Q: What is the target, and where does the binder sit?

A: The target is the mRNA interferase toxin YafQ. The binder, an antibody Fv, is modelled against a surface of helices and neighbouring strands. Every structure and outcome here comes from comparing computed models, with nothing measured.

Q: Take these sequences, numbered sequentially along each chain.

Target: MMRKISRSSEFKKDYKRVKKGKYRATIDESLVEILDILVNDKPIPPKYFDHPLKGNWRGFRDCHLHPDLLLIYKKVGNTVLELARLGSHSELF

Starting design: VH: EVQLVESGGGLVQPGGSLRLSCAASGFTFSDDNMNWVRQAPGKGLEWVGQIKNKAKGYTTHYAESVKGRFTISRDDSKNSLYLQMNSLKTEDTAVYYCARESENVEDADQYWGQGTTVTVSS VL: DIVMTQTPLSLSVTPGQPASISCKSSQSVFEDPPLLGLNWVLQKPGQSPQRLIYEILNRDSGVPDRFSGSGSGTDFTLKISRVEAEDVGVYYCMQSSKPGTFGQGTKLEIK

Computed backbone of the complex, before any changes:
């Protein structure tokens, strides 16, 4: 079963910022790669260092697309993949 | 049941005008962006233009081939989309489709009407 | 103005075999929001167009899972893992990030 992708307003702003930065040439390919994995509930390769978040982010997960570039996301039920944030540790925390 | 029904097609001479309508039902029309797409006989699909939803301020965009001649409008109270076509040319001859584009993730499916035929000929 | 170029323009496939259609854009279709820009549309003989794939990866409701989309930047692919007779028609890629544009279409036939 394939999940539908939902994007927060913060994620949209984050993406625009990333497209102007260090990873502008690679972000689109890396994002599509991880999103294909996530929407299809495939096993996440270890290179992403995927892990749950705590505190204010309880219920969300963090994965690493590039050095110091994080995707914060949540799988909602069986049907939705929510994209919450995209950025460096300092930008998101 | 989602339905989109185009109407207003017909035969018109070059330089003439025609107004197409698209009647929508089965969904919240005001939440959707709406597109016009045309297909000349024996040819592929060509995007004509788009009007954004209420939340996006009803902004419009047009293909270069129709800019300045065609105007897209909508009336959310009537669940209707319109295409005003002025200064028609023979190359505007096509079947015209309306199509919805939803921004709602739970109802993201696209729907197309059956089309209405415009023939521009002397 | 983004030009969408499809290859091949015609494809003849034995039932049960895979098929792949390529779409190249003249410039990136990744816009705000990301992944919005690339769709795949099928027009079956005598029918109105229907979208199969939106945002590169997502299938519309009722579209079989043998259809999948991939790609990024300027290079995109629609794959059919096992072609069936009902899959005949013309396939279009379509970008919607910068006022919309369709590719020329790829006619799929059963051999």
């Amino acid at each position: 079963m394939m999940r539908k992708i939902s994007r927060s307003s913060e994620f949209k702003k984050d993406y625009k910022r990333v497209k102007k930065g260090k990873y502008r040439a690679t972000i689109d390919e890396s994002l599509v790669e991880i999103l294909d994995i996530l929407v299809n509930d495939k096993p996440i390769p270890p290179k992403y260092f995927d892990h749950p978040l705590k505190g204010n982010w309880r219920g969300f997960r963090d994965c690493h697309l590039h050095p110091d570039l994080l995707l914060i996301y949540k799988k909602v039920g069986n049907t939705v993949l929510e994209l919450a944030r995209l950025g460096s540790h300092s930008e998101l925390f | 049941e989602v339905q989109l029904v185009e109407s207003g097609g017909g035969l018109v001479q070059p330089g003439g005008s025609l107004r197409l309508s698209c009647a929508a039902s089965g969904f919240t029309f005001s939440d959707d962006n709406m597109n016009w797409v045309r297909q000349a006989p024996g040819k592929g699909l060509e995007w004509v233009g788009q009007i954004k939803n209420k939340a996006k301020g009803y902004t419009t965009h047009y293909a270069e081939s129709v800019k300045g001649r065609f105007t897209i409008s909508r009336d959310d109270s009537k669940n209707s989309l319109y295409l005003q076509m002025n200064s028609l040319k023979t190359e505007d001859t096509a079947v015209y489709y309306c199509a919805r584009e939803s921004e709602n993730v739970e109802d993201a499916d696209q729907y197309w009407g059956q089309g209405t035929t415009v023939t521009v000929s002397s | 103005d983004i030009v969408m170029t499809q290859t091949p323009l015609s494809l003849s496939v034995t039932p049960g075999q895979p098929a792949s259609i390529s779409c190249k854009s003249s410039q990136s279709v990744f816009e705000d929001p990301p992944l919005l820009g690339l769709n795949w549309v099928l027009q079956k003989p005598g029918q109105s167009p229907q979208r199969l794939i939106y945002e590169i990866l997502n299938r519309d409701s009722g579209v079989p899972d043998r259809f999948s989309g991939s790609g990024s930047g300027t290079d995109f692919t629609l794959k059919i893992s096992r072609v069936e007779a009902e899959d005949v028609g013309v396939y279009y890629c379509m970008q919607s990030s910068k006022p919309g544009t369709f590719g020329q279409g790829t006619k799929l036939e059963i051999k």

In the first step, VL D32G replaces an aspartate salt-bridged to target K16. Does it make the Fv bind better?

A: No, it is predicted to bind worse. No reliable pose emerges, but losing the charge pair is a plausible cause. The starting design remains the incumbent, the best so far, on which each step builds.

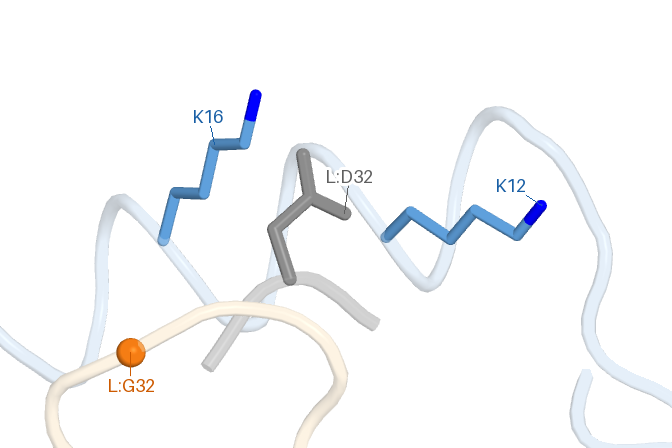
VL D32G, with the old side chain gray, the new residue orange, and target K12 and K16 blue. Each close-up shows one of several predicted models, with close polar atoms joined by dashes; some don't hold up in repeat predictions, and the text doesn't count them.

Q: VL L57, in CDR-L2, rests against target V32, L35 and D36. If the binder carries L57N, does binding get stronger?

A: No, predicted binding weakens sharply, and the placement is uncertain. A polar amide probably suits this largely hydrophobic helix face poorly.

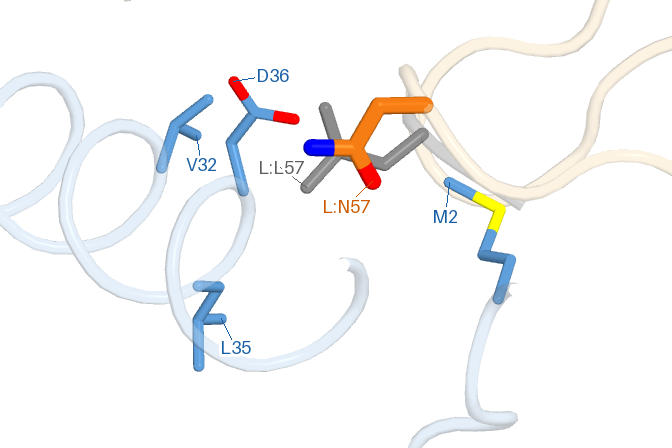
VL L57N overlaid on the earlier pose, with target V32, L35 and D36.

Q: At that same leucine, is VL L57K a gain-of-affinity substitution?

A: No, computed affinity falls steeply, again without a dependable pose. Both replacements put polar groups where leucine meets hydrocarbon, suggesting that nonpolar packing matters here.

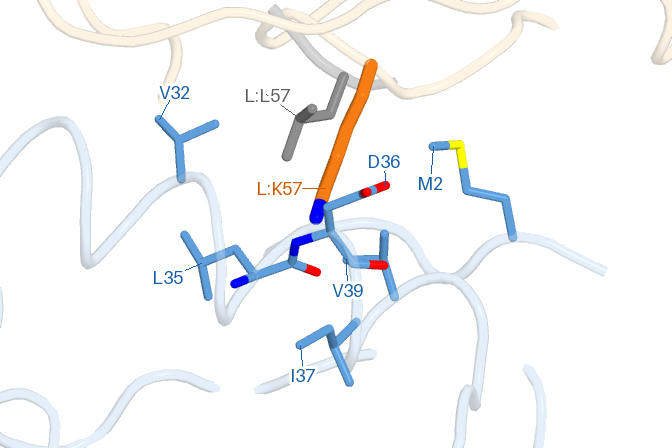
VL L57K overlaid on the earlier pose, with target V32, L35, D36 and V39.

Q: VL S61 has no consistent target contact. Does S61Y lose grip?

A: Yes, its modelled grip loosens. The variant cannot be placed reliably, and the contacts offer no explanation.

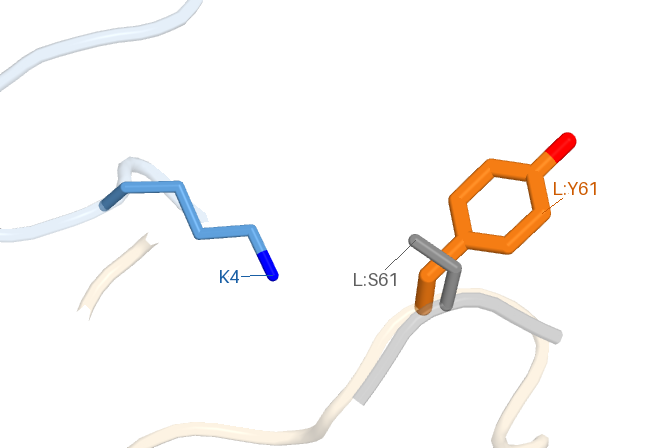
VL S61Y overlaid on the earlier pose, with target K4.

Q: VL N58 only grazes target M2, R3, K4 and I5. Is N58L a stronger binder, a weaker one, or no change?

A: A much stronger binder in the prediction, and the new incumbent. Leucine settles against target I5 and V39, probably extending the hydrophobic contact beside VL L57. That apparently outweighs losing the VL D32 salt bridge and the hydrogen bonds from VL Y54 and R59 to target K4.

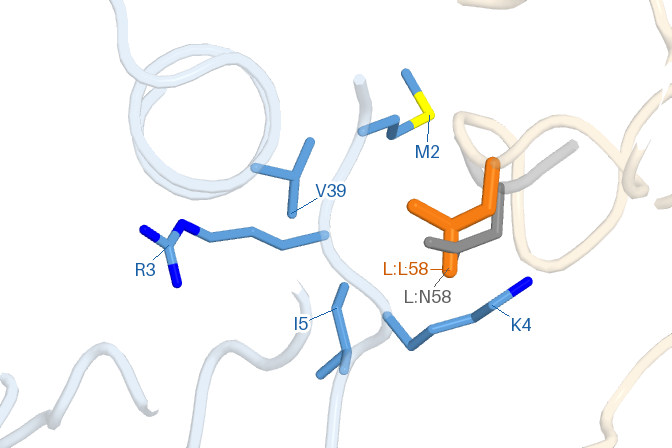
VL N58L with target M2, R3, K4, I5 and V39.

Q: VL L36 lightly brushes target I5, R7, V32 and L35. Does L36M improve binding?

A: No, predicted binding stays about the same. Methionine only skims target R7. VL F30 gains contact with target Y15, and VL L35 with target L31, without evident benefit, so leucine stays.

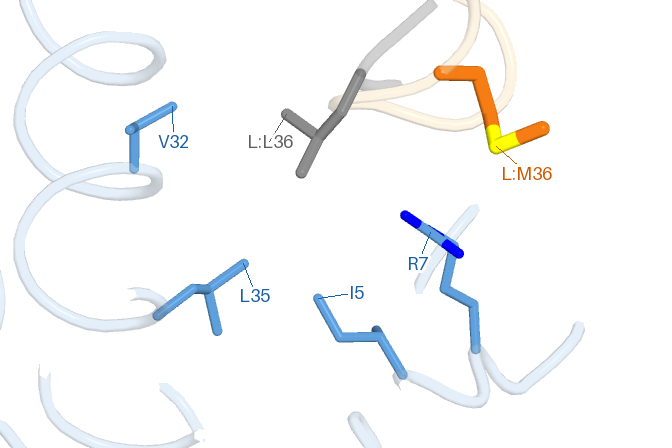
VL L36M with target I5, R7, V32 and L35.

Q: VL E31 makes no lasting contact with YafQ. With E31D, would binding strengthen?

A: No, it is expected to stay much the same. The shorter side chain keeps its charge and just reaches target Y15, probably too little to matter.

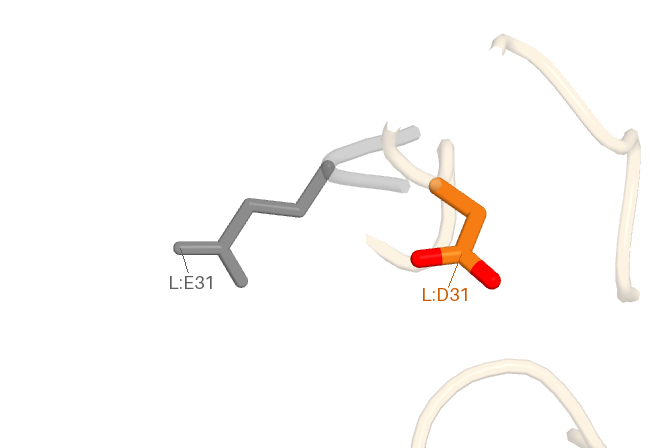
VL E31D, with no target residue close enough to show.

Q: In the incumbent, VL P34 has no stable target contact. Does P34G gain affinity?

A: No, computed affinity is essentially unchanged. Glycine makes a backbone hydrogen bond to target R7, and VL L36 meets target V32. Added loop flexibility may offset these gains, and proline stays.

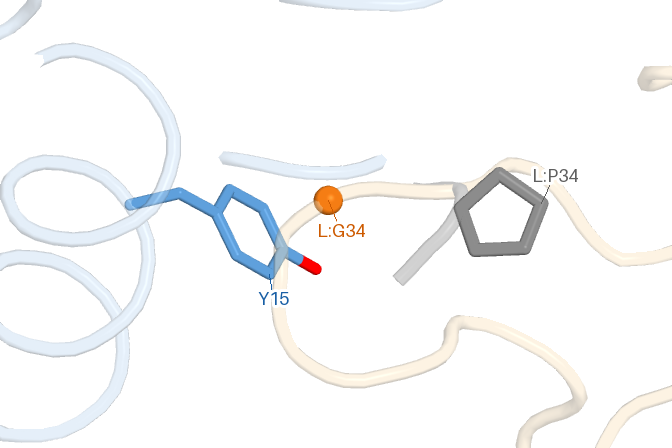
VL P34G with target Y15, the earlier binder overlaid on the new pose.

Q: VL S96, in CDR-L3, lacks a regular partner on the target. Would S96N loosen the grip?

A: No, the predicted grip holds level. Asparagine finds no partner either. Elsewhere, VL D32 regains its salt bridge to target K16 while VH V105 leaves target I5, possibly an even trade.

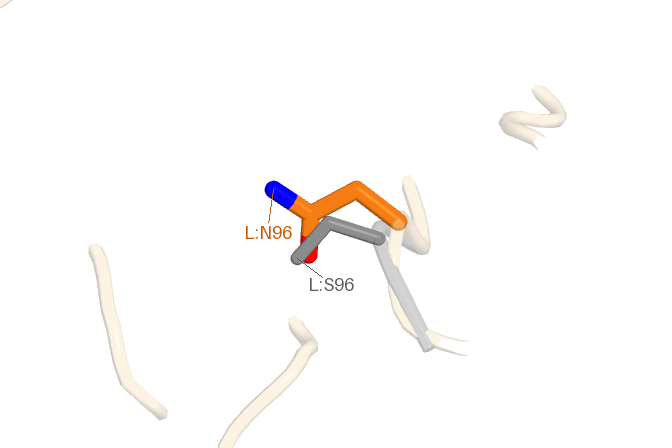
VL S96N, with no target residue near enough to draw.

Q: VL L58 lies against target I5 and V39. Where does L58D belong: stronger, weaker or unchanged?

A: Far weaker, by prediction, with no trustworthy pose. Burying a carboxylate against nonpolar side chains is probably costly, consistent with leucine also outperforming the original asparagine.

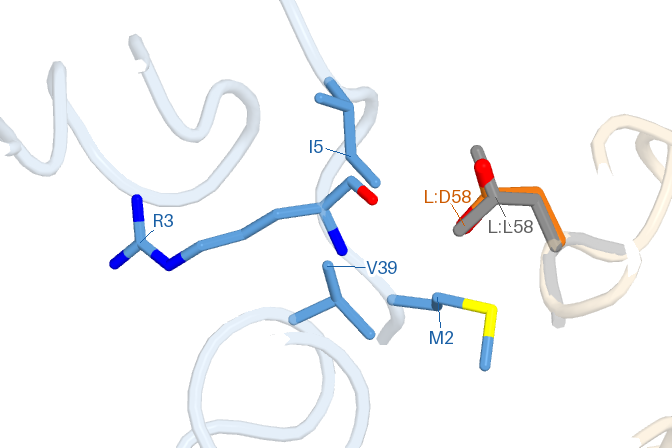
VL L58D overlaid on the earlier pose, with target M2, I5 and V39.

Q: VL L35 has only glancing contact with target R7. Does L35Y bind better?

A: No, modelled binding is about the same. Tyrosine also just brushes target R7, so the ring seems to add little. New contacts from VL P33 to target Y15 and VL P34 to target K12 bring no clear advantage.

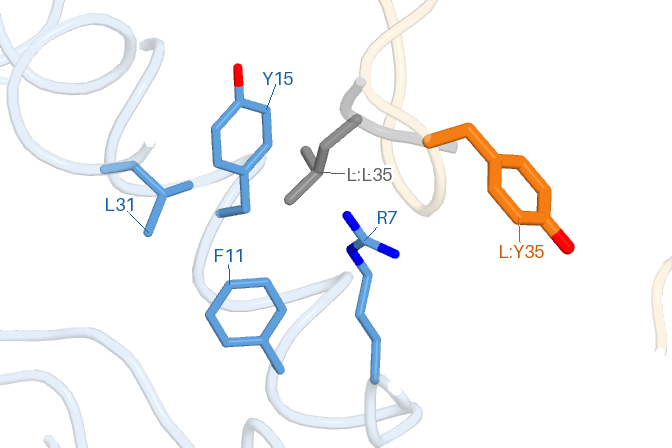
VL L35Y with target R7, F11, Y15 and L31.

Q: VH E106, in CDR-H3, grazes target V80. If the binder carries E106K, does binding strengthen?

A: No, predicted binding hardly moves. Lysine has no persistent contact, which may explain why reversing the charge is tolerated. VL F30 picks up target Y15, while VH V105 loses target I5.

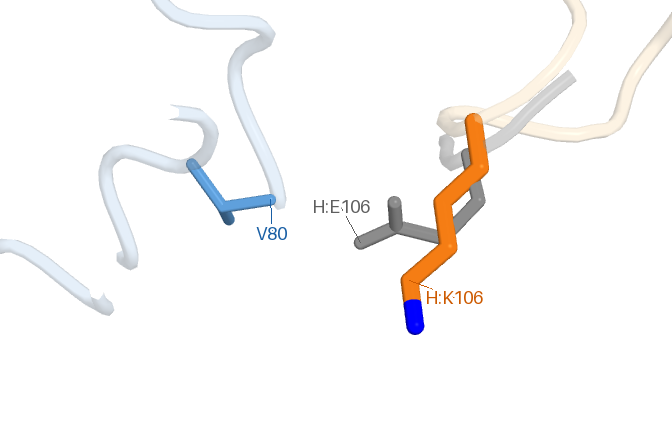
VH E106K with target V80.

Q: VL Y54, in the framework, lightly touches target K4. Is Y54H a gain-of-affinity substitution?

A: No, it reduces computed affinity. Histidine keeps no regular target contact. Tyrosine may support the neighbouring CDR-L2, but its faint target contact does not explain the drop.

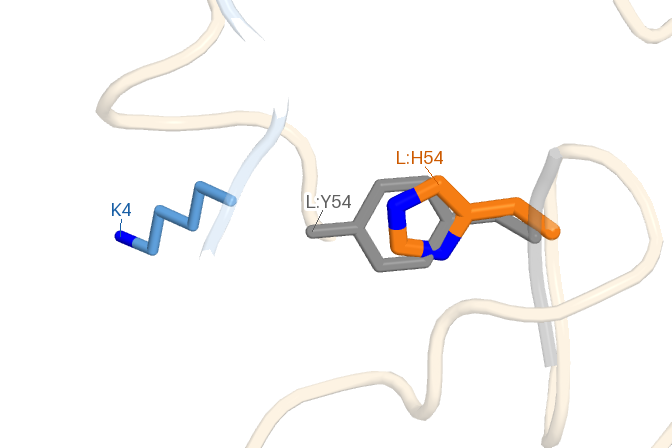
VL Y54H with target K4.

Q: VH E106 still sits at the edge of target V80. Does E106R lose grip?

A: No, the expected grip stays about the same. Arginine merely skims target T79 and V80. As with lysine, charge here seems unimportant, and glutamate stays.

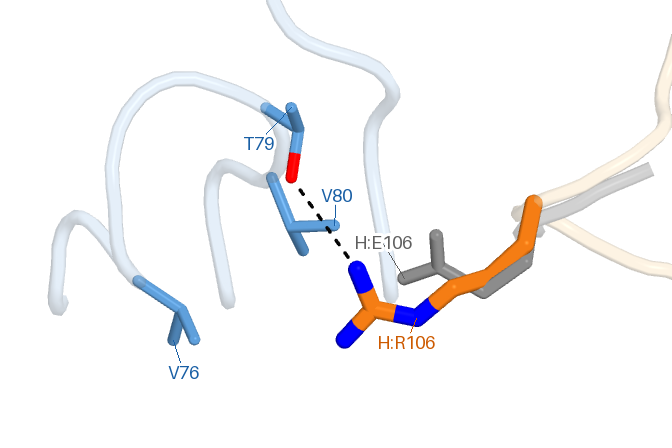
VH E106R with target V76, T79 and V80.

Q: VL P33 has no sustained target contact in the incumbent. Is P33D stronger, weaker or unchanged?

A: Stronger, as predicted by the models, so it joins VL N58L in the incumbent. Aspartate lies against target R7 and forms a salt bridge, the likely source of the gain, though other contacts shift too. VL D32 pairs with target K16 again, VL P34 meets target D28, and VH E106 makes a backbone hydrogen bond to target K4. Meanwhile, VH V105 leaves target I5, and VL F30 leaves target D28 and V32.

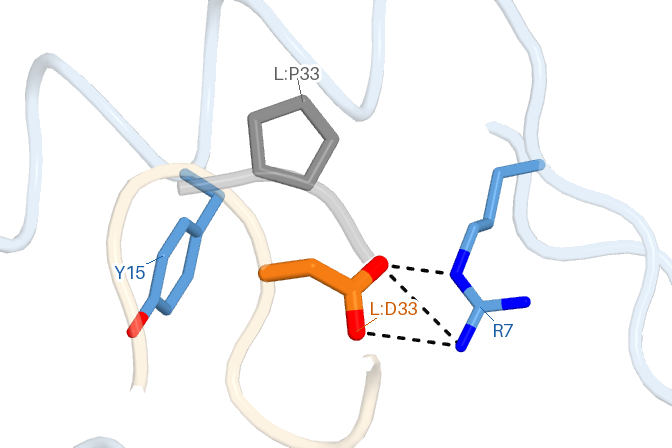
VL P33D with target R7 and Y15, the earlier binder overlaid on the new pose.

Q: VL D32 now rests on target K16 and pairs with its charge. In this background, does D32G improve binding?

A: No, predicted binding is worse. Glycine only brushes target Y15 and K16, and VL S72 loses contact with target E29. The neighbouring aspartate apparently cannot make up for the missing salt bridge, and glycine may also loosen the loop.

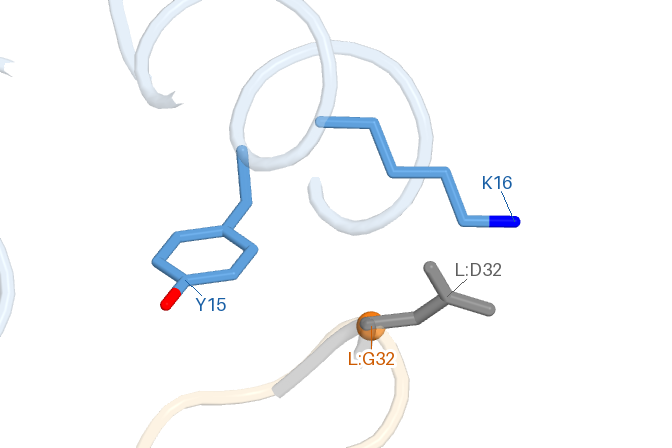
VL D32G with target Y15 and K16.

Q: VL P34 now nestles against target Y15, D28 and L31. Would P34G strengthen binding here?

A: No, modelled binding stays about level. Glycine makes a backbone hydrogen bond to target R7, VL F30 regains target D28 and V32, and VL D33 shifts its packing from target R7 to K12. VL D32 loses its packing against target K16, and VH E106 its hydrogen bond to target K4. These exchanges may cancel, and the incumbent stands.

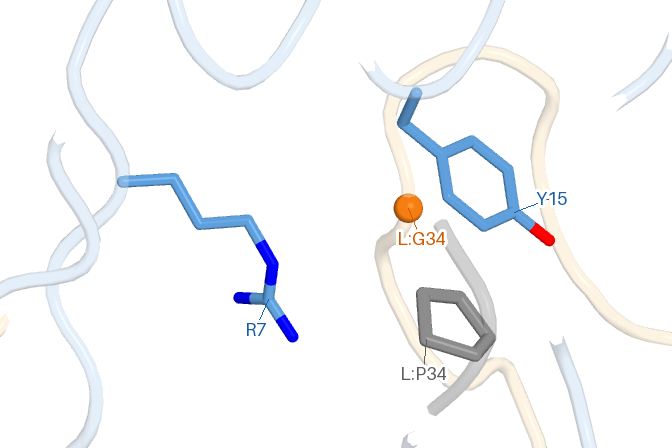
VL P34G with target R7 and Y15, the earlier binder overlaid on the new pose.

Q: Which design is best overall?

A: VL P33D+N58L, which has a confidently modelled interface and is predicted to bind far better than the start.

Final design: VH: EVQLVESGGGLVQPGGSLRLSCAASGFTFSDDNMNWVRQAPGKGLEWVGQIKNKAKGYTTHYAESVKGRFTISRDDSKNSLYLQMNSLKTEDTAVYYCARESENVEDADQYWGQGTTVTVSS VL: DIVMTQTPLSLSVTPGQPASISCKSSQSVFEDDPLLGLNWVLQKPGQSPQRLIYEILLRDSGVPDRFSGSGSGTDFTLKISRVEAEDVGVYYCMQSSKPGTFGQGTKLEIK

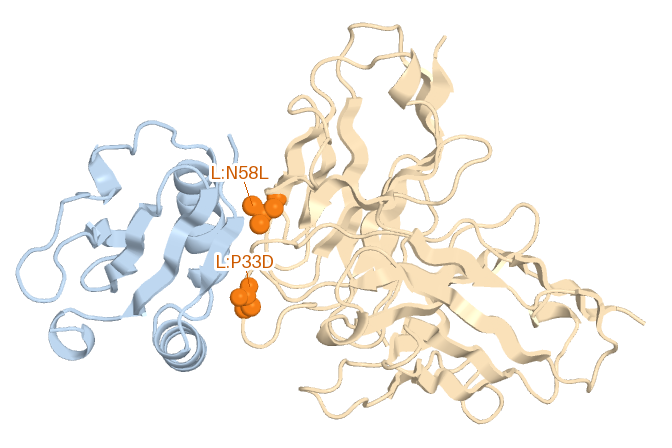
The final complex, with the target pale blue, the binder pale orange, and the VL P33D+N58L side chains as orange spheres.

Q: What does this target want from a binder?

A: The predictions favor a VL-led interface with a hydrophobic CDR-L2 and an acidic CDR-L1. VL L57 covers target V32 and L35, while VL L58 covers target M2, I5 and V39. Carboxylates meet the nearby basic residues: VL D32 pairs with target K16, and VL D33 joins VL E55 of CDR-L2 at target R7.

They disfavor the polar or charged replacements tried at VL 57 and 58 most strongly, followed by glycine at VL 32, histidine at VL 54 and tyrosine at VL 61. The substitutions at VL 31, 34, 35, 36 and 96 and VH 106 make little predicted difference, even when new contacts appear. The favored approach is to match side chains to the surface they face, with leucines on the nonpolar patch and acids beside target R7 and K16.